Mutating a nanobody against a YlxR domain-containing protein

The target is a YlxR domain-containing protein from Bacillota.

Target sequence: MKRKKIPMRMCIGCREMKPKNELIRIVKTPDNNVEIDPTGKKSGRGAYVCKNDKCIEASMKENQLSKALDINVTKEIVSKIKEELSNL

Starting nanobody, numbered sequentially along its chain: QLQLVESGGGLVQAGGSLRLSCTASGSTYNMGWFRQGPGKEREFVAYISRSGRYTYYADSVKGRFTISRDNAKNTLYLQMNSLKSEDTAVYYCAAEINEDDPEMVWGKGTRVTVSS

Backbone model:
């Protein structure tokens, strides 16, 4: 019998609850760096986005990263993260 | 285990106002409000960062609803003005309990009914 117990997290793009393994984690590290965390093992505040272009695009608008991570994320950092997400 | 208790729901005429409260039994990170209308899936309403500095609203409630929090009281608020019949729903408080891996804990909900 298959046990189904995958933690659910909110996608900051679409605001829907999704299984964590369907999401990409973006982390604010203790040093206040904002970066993609593909393994989910980096320390820091996490925010999650669906692995699709629509949610990735939405998550980069309206200061969504700043809102989720509770820190000012500059446009330069947002652009860098968006480019990196597109290359996954 | 963190517990969230919502209050302030009720019956109100269209155009009226209600203020929802949600008291947490302990410290929380980011918090938000979701709602589930009759025959609908639960949908996002509003979100507020731990510091209270950042807020975000669903388009359907922008300009009418205001989310706020009082961290000294572990309490989240939703001020709902200019209520419409489509705002009729069970409103759920949600809170993130782990900074690194923000799992959400949910309240039991409070019912809001907006009559014409």
């Amino acid at each position: 019998m298959k046990r189904k117990k995958i933690p659910m997290r909110m996608c900051i793009g679409c605001r829907e609850m999704k299984p964590k393994n369907e999401l990409i984690r973006i982390v604010k590290t203790p040093d206040n760096n904002v970066e993609i965390d593909p393994t989910g093992k980096k320390s820091g505040r996490g925010a999650y986005v669906c692995k699709n272009d629509k949610c990735i695009e939405a998550s980069m608008k309206e200061n969504q990263l700043s809102k989720a991570l509770d820190i000012n994320v500059t446009k330069e950092i947002v652009s860098k993260i968006k480019e990196e997400l597109s290359n996954l | 285990q963190l517990q969230l208790v919502e209050s302030g729901g009720g019956l109100v005429q269209a155009g009226g106002s209600l203020r929802l409260s949600c008291t947490a039994s302990g410290s929380t990170y980011n918090m938000g409000w979701f709602r589930q209308g009759p025959g609908k899936e639960r949908e996002f309403v509003a979100y507020i960062s731990r510091s209270g500095r950042y807020t975000y609203y669903a388009d359907s409630v922008k300009g009418r609803f205001t989310i706020s929090r009082d961290n000294a009281k572990n309490t989240l608020y939703l001020q709902m003005n200019s209520l419409k019949s489509e705002d009729t729903a069970v409103y759920y408080c949600a809170a993130e309990i782990n900074e690194d891996d923000p799992e959400m804990v949910w309240g039991k909900g409070t019912r809001v009914t907006v009559s014409s």

All structures and changes in binding described here are computed predictions, and none has been confirmed by measurement.

Problem. In the starting nanobody, which serves as the template until a variant improves on it, D101 forms salt bridges with target R9 and K20 and a hydrogen bond with target Y48. Is D101Y deleterious to binding?

Solution. Yes, it is predicted to be highly deleterious, and D101 stays. The variant cannot be placed reliably on the target, so its contacts are unknown. A bulky, neutral ring is probably a poor substitute for a small acid beside the target's positive charges.

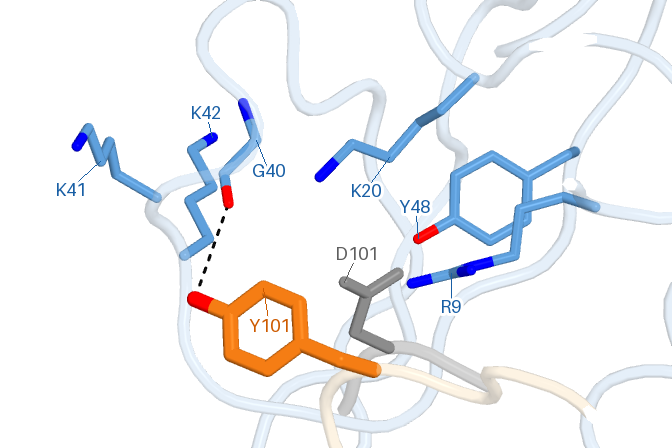
D101Y is shown with the old side chain in gray, the new one in orange and target residues, including R9, K20 and Y48, in blue. Throughout, dashed lines are the polar contacts of just the one model drawn; the description keeps to bonds found in a majority of the models.

Problem. Binder E99 rests against target R45. What happens to binding with E99Q?

Solution. Predicted binding is roughly unchanged, so the template keeps E99. Q99 makes a backbone hydrogen bond to R45, and binder P102 gains contact with target R9. The charge at position 99 seems to matter little, despite the neighboring arginine.

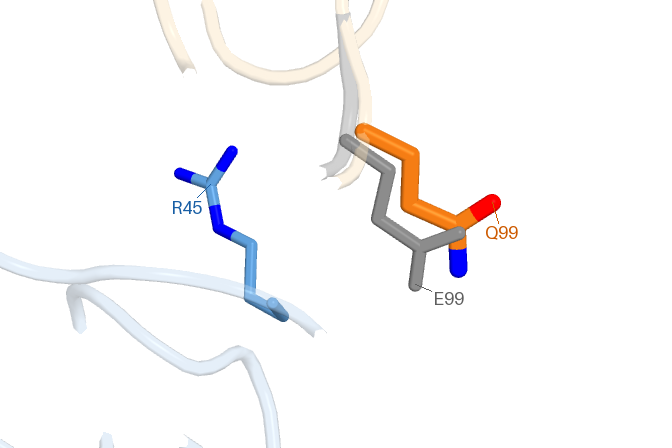
E99Q is shown beside target R45.

Problem. Binder Y47 lies against target M10. Is Y47Q likely to harm binding?

Solution. No, a large benefit is predicted, and this variant becomes the template. Q47 trades the contact with M10 for a hydrogen bond to target R15. An amide oxygen is a good acceptor for arginine, and that pairing plausibly suits this spot better than a ring against methionine.

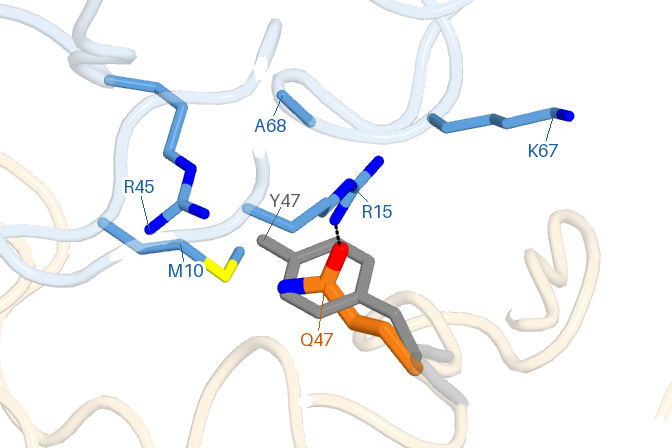
Y47Q is shown with target M10, R15, R45, K67 and A68.

Problem. Binder D100 hydrogen-bonds through its backbone to target R25, and it both touches target G44 and bonds to that residue's backbone. Will the target be bound less tightly after D100G?

Solution. No, it is expected to be bound about as tightly, and D100 is retained. G100 keeps the bond to R25 and replaces the G44 contacts with a backbone-to-backbone hydrogen bond to target G46. This position appears to work mainly through its main chain, which glycine still supplies.

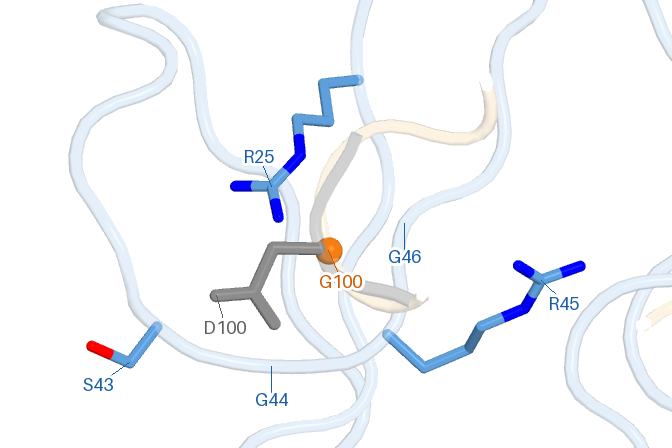
D100G is shown with target R25 and the stretch from S43 to G46.

Problem. Binder S51 hydrogen-bonds to target D70 through both its backbone and its side chain. Is the S51K variant an improvement or a regression from the template?

Solution. It is a large predicted regression, and the mutation is dropped. K51 finds no lasting partner, binder S49 loses its hold on D70, and binder N30 loses its bond to the backbone of target A68. A new contact between binder F34 and target M17 does not compensate. Although lysine could in principle pair with aspartate, its length probably disrupts a close network built on short hydroxyl side chains.

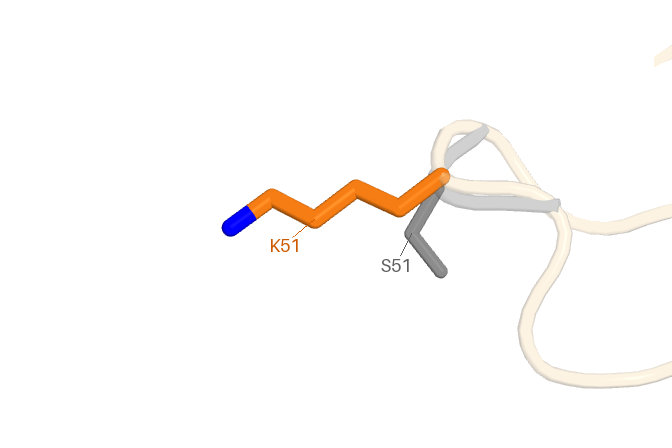
S51K is shown with the old binder laid onto the new pose.

Problem. Binder Y56 sits against target R15, Q64 and K67. Does Y56R weaken or strengthen the nanobody's grip?

Solution. It greatly weakens the predicted grip, leaving the template as it is. No dependable bound arrangement emerges. One possible reason is repulsion, since the mutation brings a positive charge between R15 and K67.

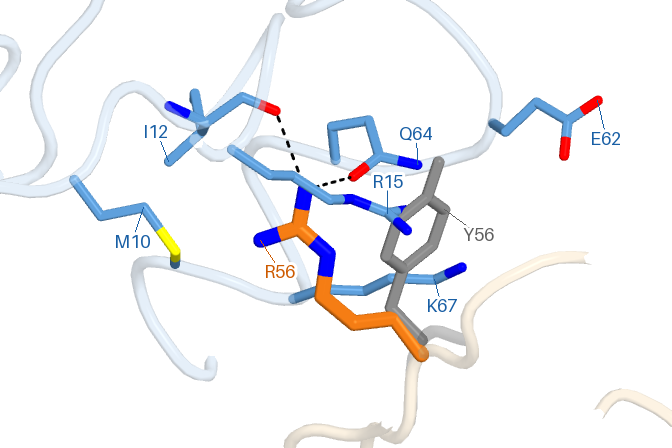
Y56R is shown with target residues including R15, E62, Q64 and K67.

Problem. Binder E96 forms a salt bridge with target R45. Is E96W deleterious to binding?

Solution. Yes, severely so in the prediction, and E96 stays. The modelled complex is too uncertain to assign contacts. Tryptophan cannot preserve the salt bridge and needs much more room, and either change could account for the loss.

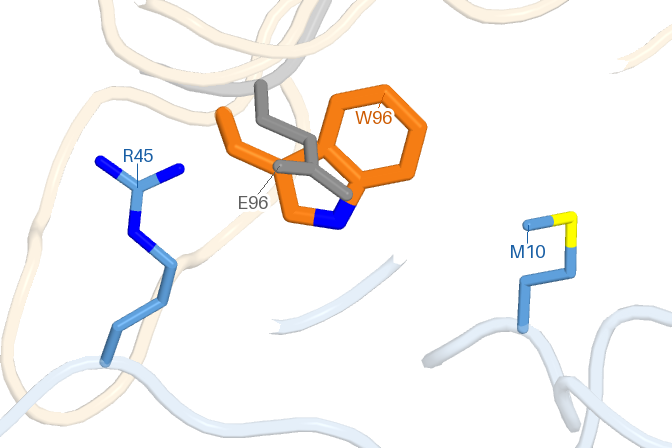
E96W is shown with target M10 and R45.

Problem. The template's Q47 hydrogen-bonds to target R15. What happens to binding with Q47L?

Solution. Predicted binding gets much weaker, so Q47 is kept. The nanobody no longer settles into a trustworthy position on the target. Leucine is close to glutamine in size but its side chain cannot hydrogen-bond, which supports the idea that glutamine's advantage over tyrosine comes from its amide and not simply from being smaller.

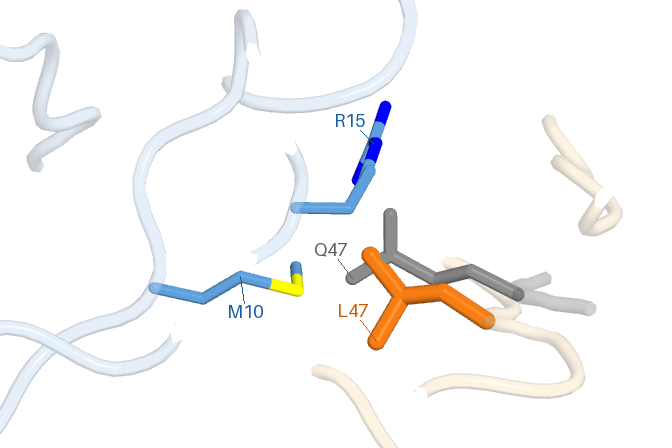
Q47L is shown with target M10 and R15.

Problem. The ring of binder Y56 contacts target R15, Q64 and K67. Is Y56P likely to be harmful?

Solution. Yes, it is predicted to be very harmful and is not adopted. There is no reliable structure to inspect. Proline removes the broad aromatic surface and also restricts the backbone, so it may distort this part of the nanobody as well as giving up contacts.

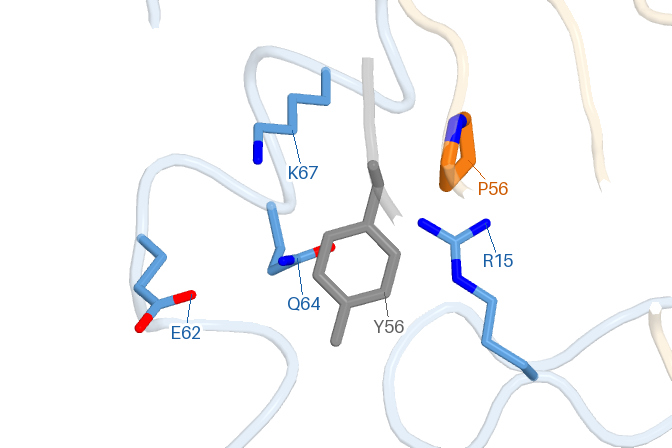
Y56P is shown with target R15, E62, Q64 and K67.

Problem. Binder E103 leans on target R9. Will the target be bound less tightly after E103W?

Solution. Yes, weaker binding is expected, and E103 remains. W103 only grazes R9, while binder F34 picks up contact with target M10. A flexible, acidic side chain presumably suits the arginine better than a large, rigid ring does.

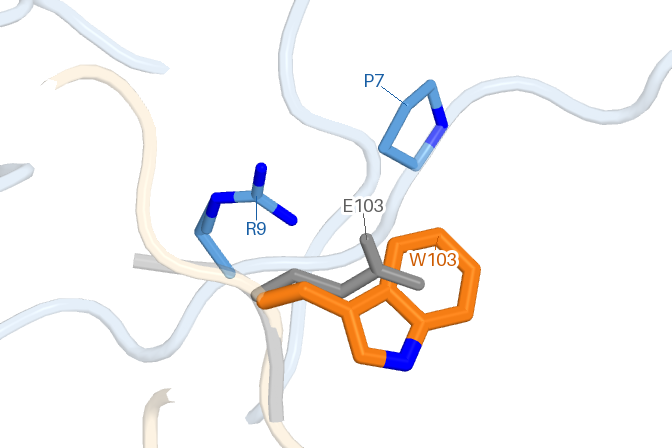
E103W is shown with target P7 and R9.

Problem. The template still has Y56 against target R15, Q64 and K67. In terms of binding, is Y56H an improvement or a regression?

Solution. It is a predicted improvement, and the template now carries Y47Q/Y56H. H56 stays in contact with R15 and K67 while forming hydrogen bonds to Q64 and K67. Histidine seems to offer a useful combination here: a flat ring for packing, with nitrogen atoms placed to bond to the target helix.

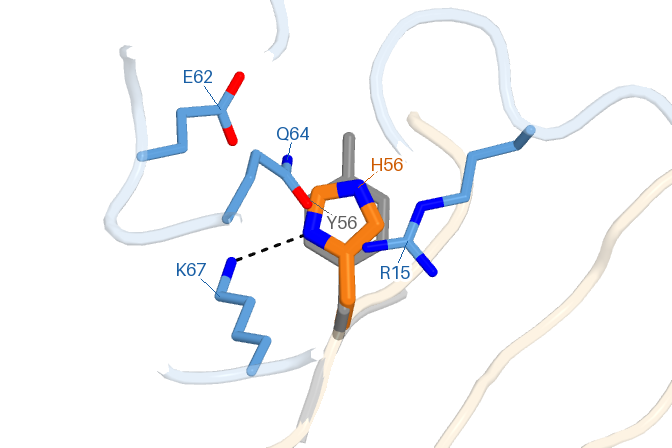
Y56H is shown with target R15, E62, Q64 and K67.

Problem. Binder S49 touches target D70 and hydrogen-bonds to it. Does S49T weaken or strengthen the grip?

Solution. Neither, as the computed grip is essentially the same, and S49 stays. T49 preserves both interactions with D70 and adds contact with target K67. The shared hydroxyl is probably what counts, with the extra methyl group tolerated but adding little.

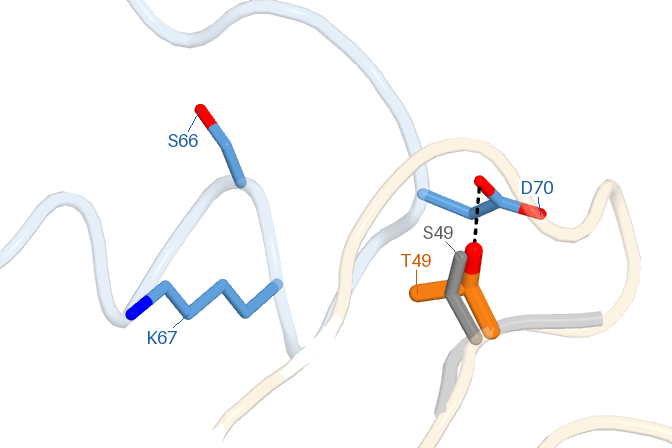
S49T is shown with target S66, K67 and D70.

Problem. Binder N30 hydrogen-bonds to the backbone of target K67 and A68. Is N30D deleterious to binding?

Solution. Yes, it is predicted to be strongly deleterious, and N30 is retained. D30 forms a salt bridge with target R45 in place of those bonds, and binder T55 gains a backbone bond to K67. However, binder S49 lets go of target D70, and binder S51 loses its backbone bond to the same residue. Aspartate lacks the amide that donates hydrogen bonds to backbone oxygens, and its new pairing may pull the nearby network out of alignment.

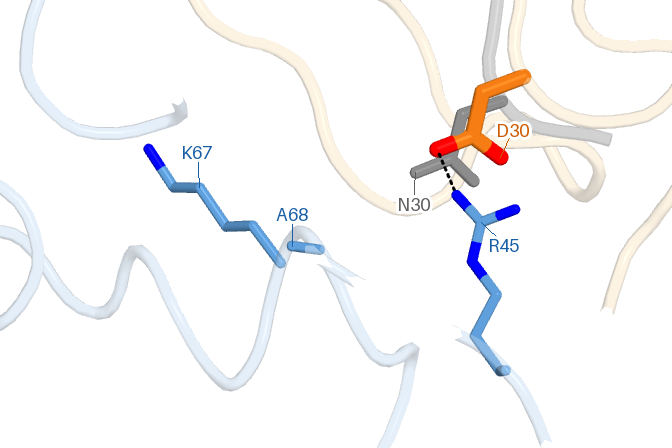
N30D is shown with target R45, K67 and A68.

Problem. With binder N30 still bonded to the backbone of target K67 and A68, is N30V likely to be harmful?

Solution. Yes, the predicted harm is large, and the template is unchanged. V30 merely brushes target R45. Gains elsewhere, between binder F34, T55 and H56 and target M10, K67 and Q64 respectively, do not offset the loss. Since neither aspartate nor valine can stand in, the position probably needs asparagine's hydrogen-bond donor.

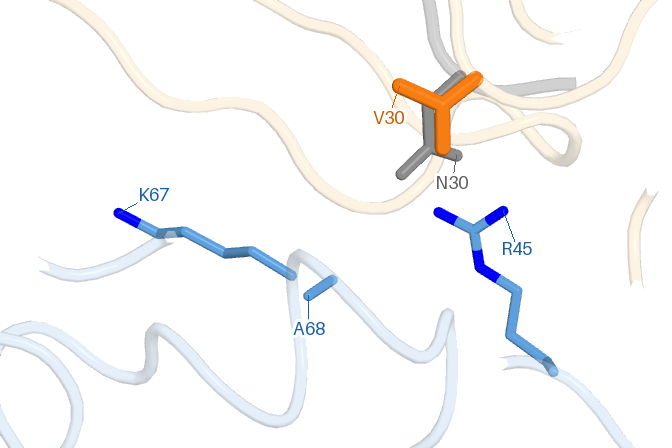
N30V is shown with target R45, K67 and A68.

Problem. Binder H56 lies against target R15 and K67 and hydrogen-bonds to target Q64 and K67. Will the target be bound less tightly after H56Q?

Solution. Yes, far less tightly according to the prediction, so H56 is kept. Q56 hydrogen-bonds to R15 and Q64 and still touches K67, but the bond to K67 disappears, as does the salt bridge from binder K62 to target E62. Hydrogen bonding alone seems insufficient. Histidine and tyrosine both fare much better here than glutamine, arginine or proline, suggesting a preference for an aromatic ring.

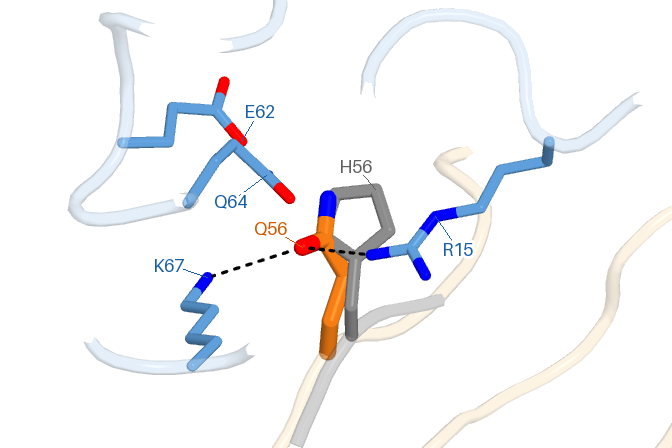
H56Q is shown with target R15, E62, Q64 and K67.

Problem. In the current template, D100 touches target G44 and uses its backbone to bond to target R25 and the backbone of target G46. Is D100T an improvement or a regression?

Solution. Neither, since it is predicted to perform on par, and D100 stays. T100 keeps the R25 bond and the G44 contact, though not the G46 bond. Aspartate, glycine and threonine all preserve the main-chain bond to R25, which may explain why they fare alike.

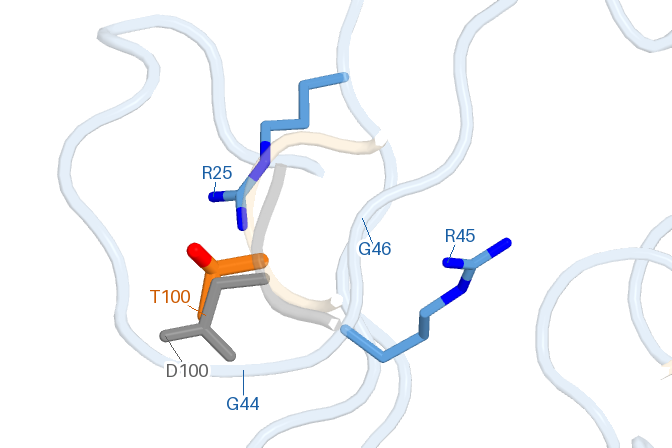
D100T is shown with target R25, G44, R45 and G46.

Problem. Binder P102 nestles against target R45, G46 and Y48. Does P102Q weaken or strengthen the grip?

Solution. It strengthens the predicted grip and joins the template. Q102 remains against G46 and Y48 and adds a hydrogen bond to the G46 backbone, while binder F34 gains contact with target M10. Binder D101 gives up its salt bridge with target K20 and its bond to Y48, but still pairs with target R9. The new bond to the target strand, which proline cannot donate, may help outweigh these losses.

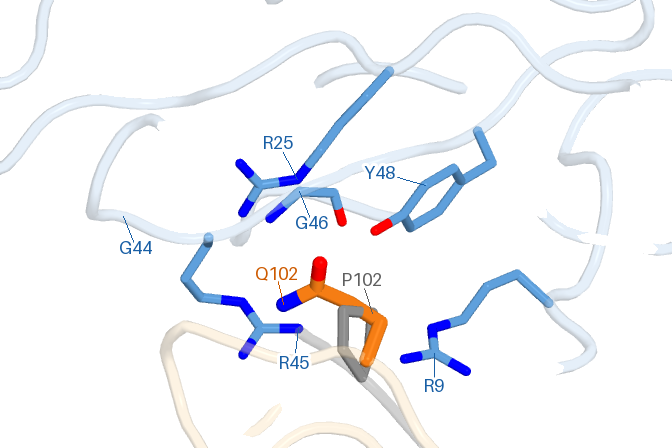
P102Q is shown with target residues including R45, G46 and Y48.

Problem. Binder Y54 spreads over target S66, K67, D70 and I71 and hydrogen-bonds to the backbone of target N72. Is Y54W deleterious to binding?

Solution. No, it is predicted to be about neutral, and Y54 remains. W54 covers the same patch and also lies against target N63 and N72, but it lacks the hydrogen bond. The wider contact and the lost bond may roughly cancel.

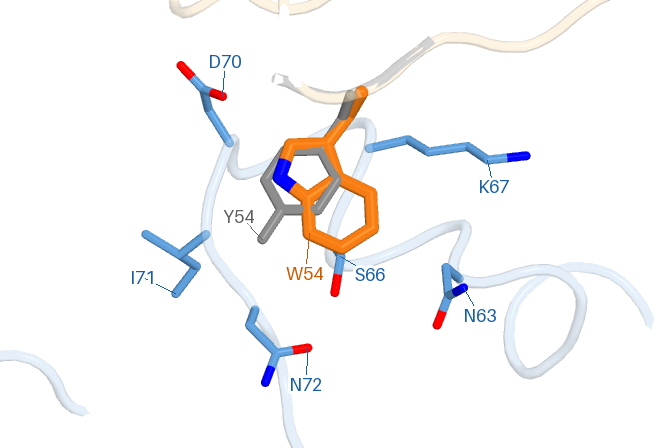
Y54W is shown with target N63, S66, K67, D70, I71 and N72.

The best design overall is Y47Q/Y56H/P102Q. It is predicted to bind far better than the starting nanobody, and its interface is modelled with confidence.

Final sequence: QLQLVESGGGLVQAGGSLRLSCTASGSTYNMGWFRQGPGKEREFVAQISRSGRYTHYADSVKGRFTISRDNAKNTLYLQMNSLKSEDTAVYYCAAEINEDDQEMVWGKGTRVTVSS

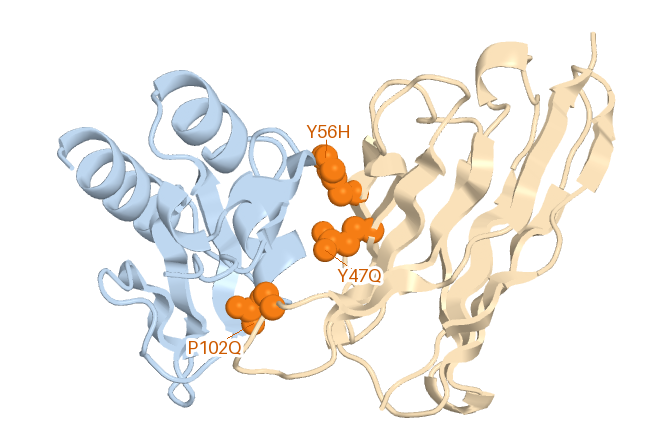
The final complex is shown with the target in pale blue, the binder in pale orange and the side chains of Y47Q/Y56H/P102Q as orange spheres.

Against this target, the predictions favor well-placed polar groups. On the binder, these are a glutamine at 47 for target R15, a histidine at 56 that combines ring packing with bonds to target Q64 and K67, and a glutamine at 102 for the backbone of target G46. They also favor keeping binder N30 as a donor to the target backbone around A68, and small hydroxyl side chains at binder 49 and 51 for target D70. Acids at binder 96 and 101 pair with target R45 and R9, respectively.

Binder positions 99 and 100 tolerate the mutations tried, and 54 accepts either tyrosine or tryptophan. Binder F34, F44, M104 and W106 cover target M10 and M17, although their importance is untested. The predictions argue against large aromatics in place of the binder's acids at 96, 101 and 103, long positive side chains at 51 or 56, leucine at 47, and loss of the aromatic ring at 56. They also disfavor gaining a contact, even a salt bridge, at the expense of the hydrogen bonds to target A68 and D70.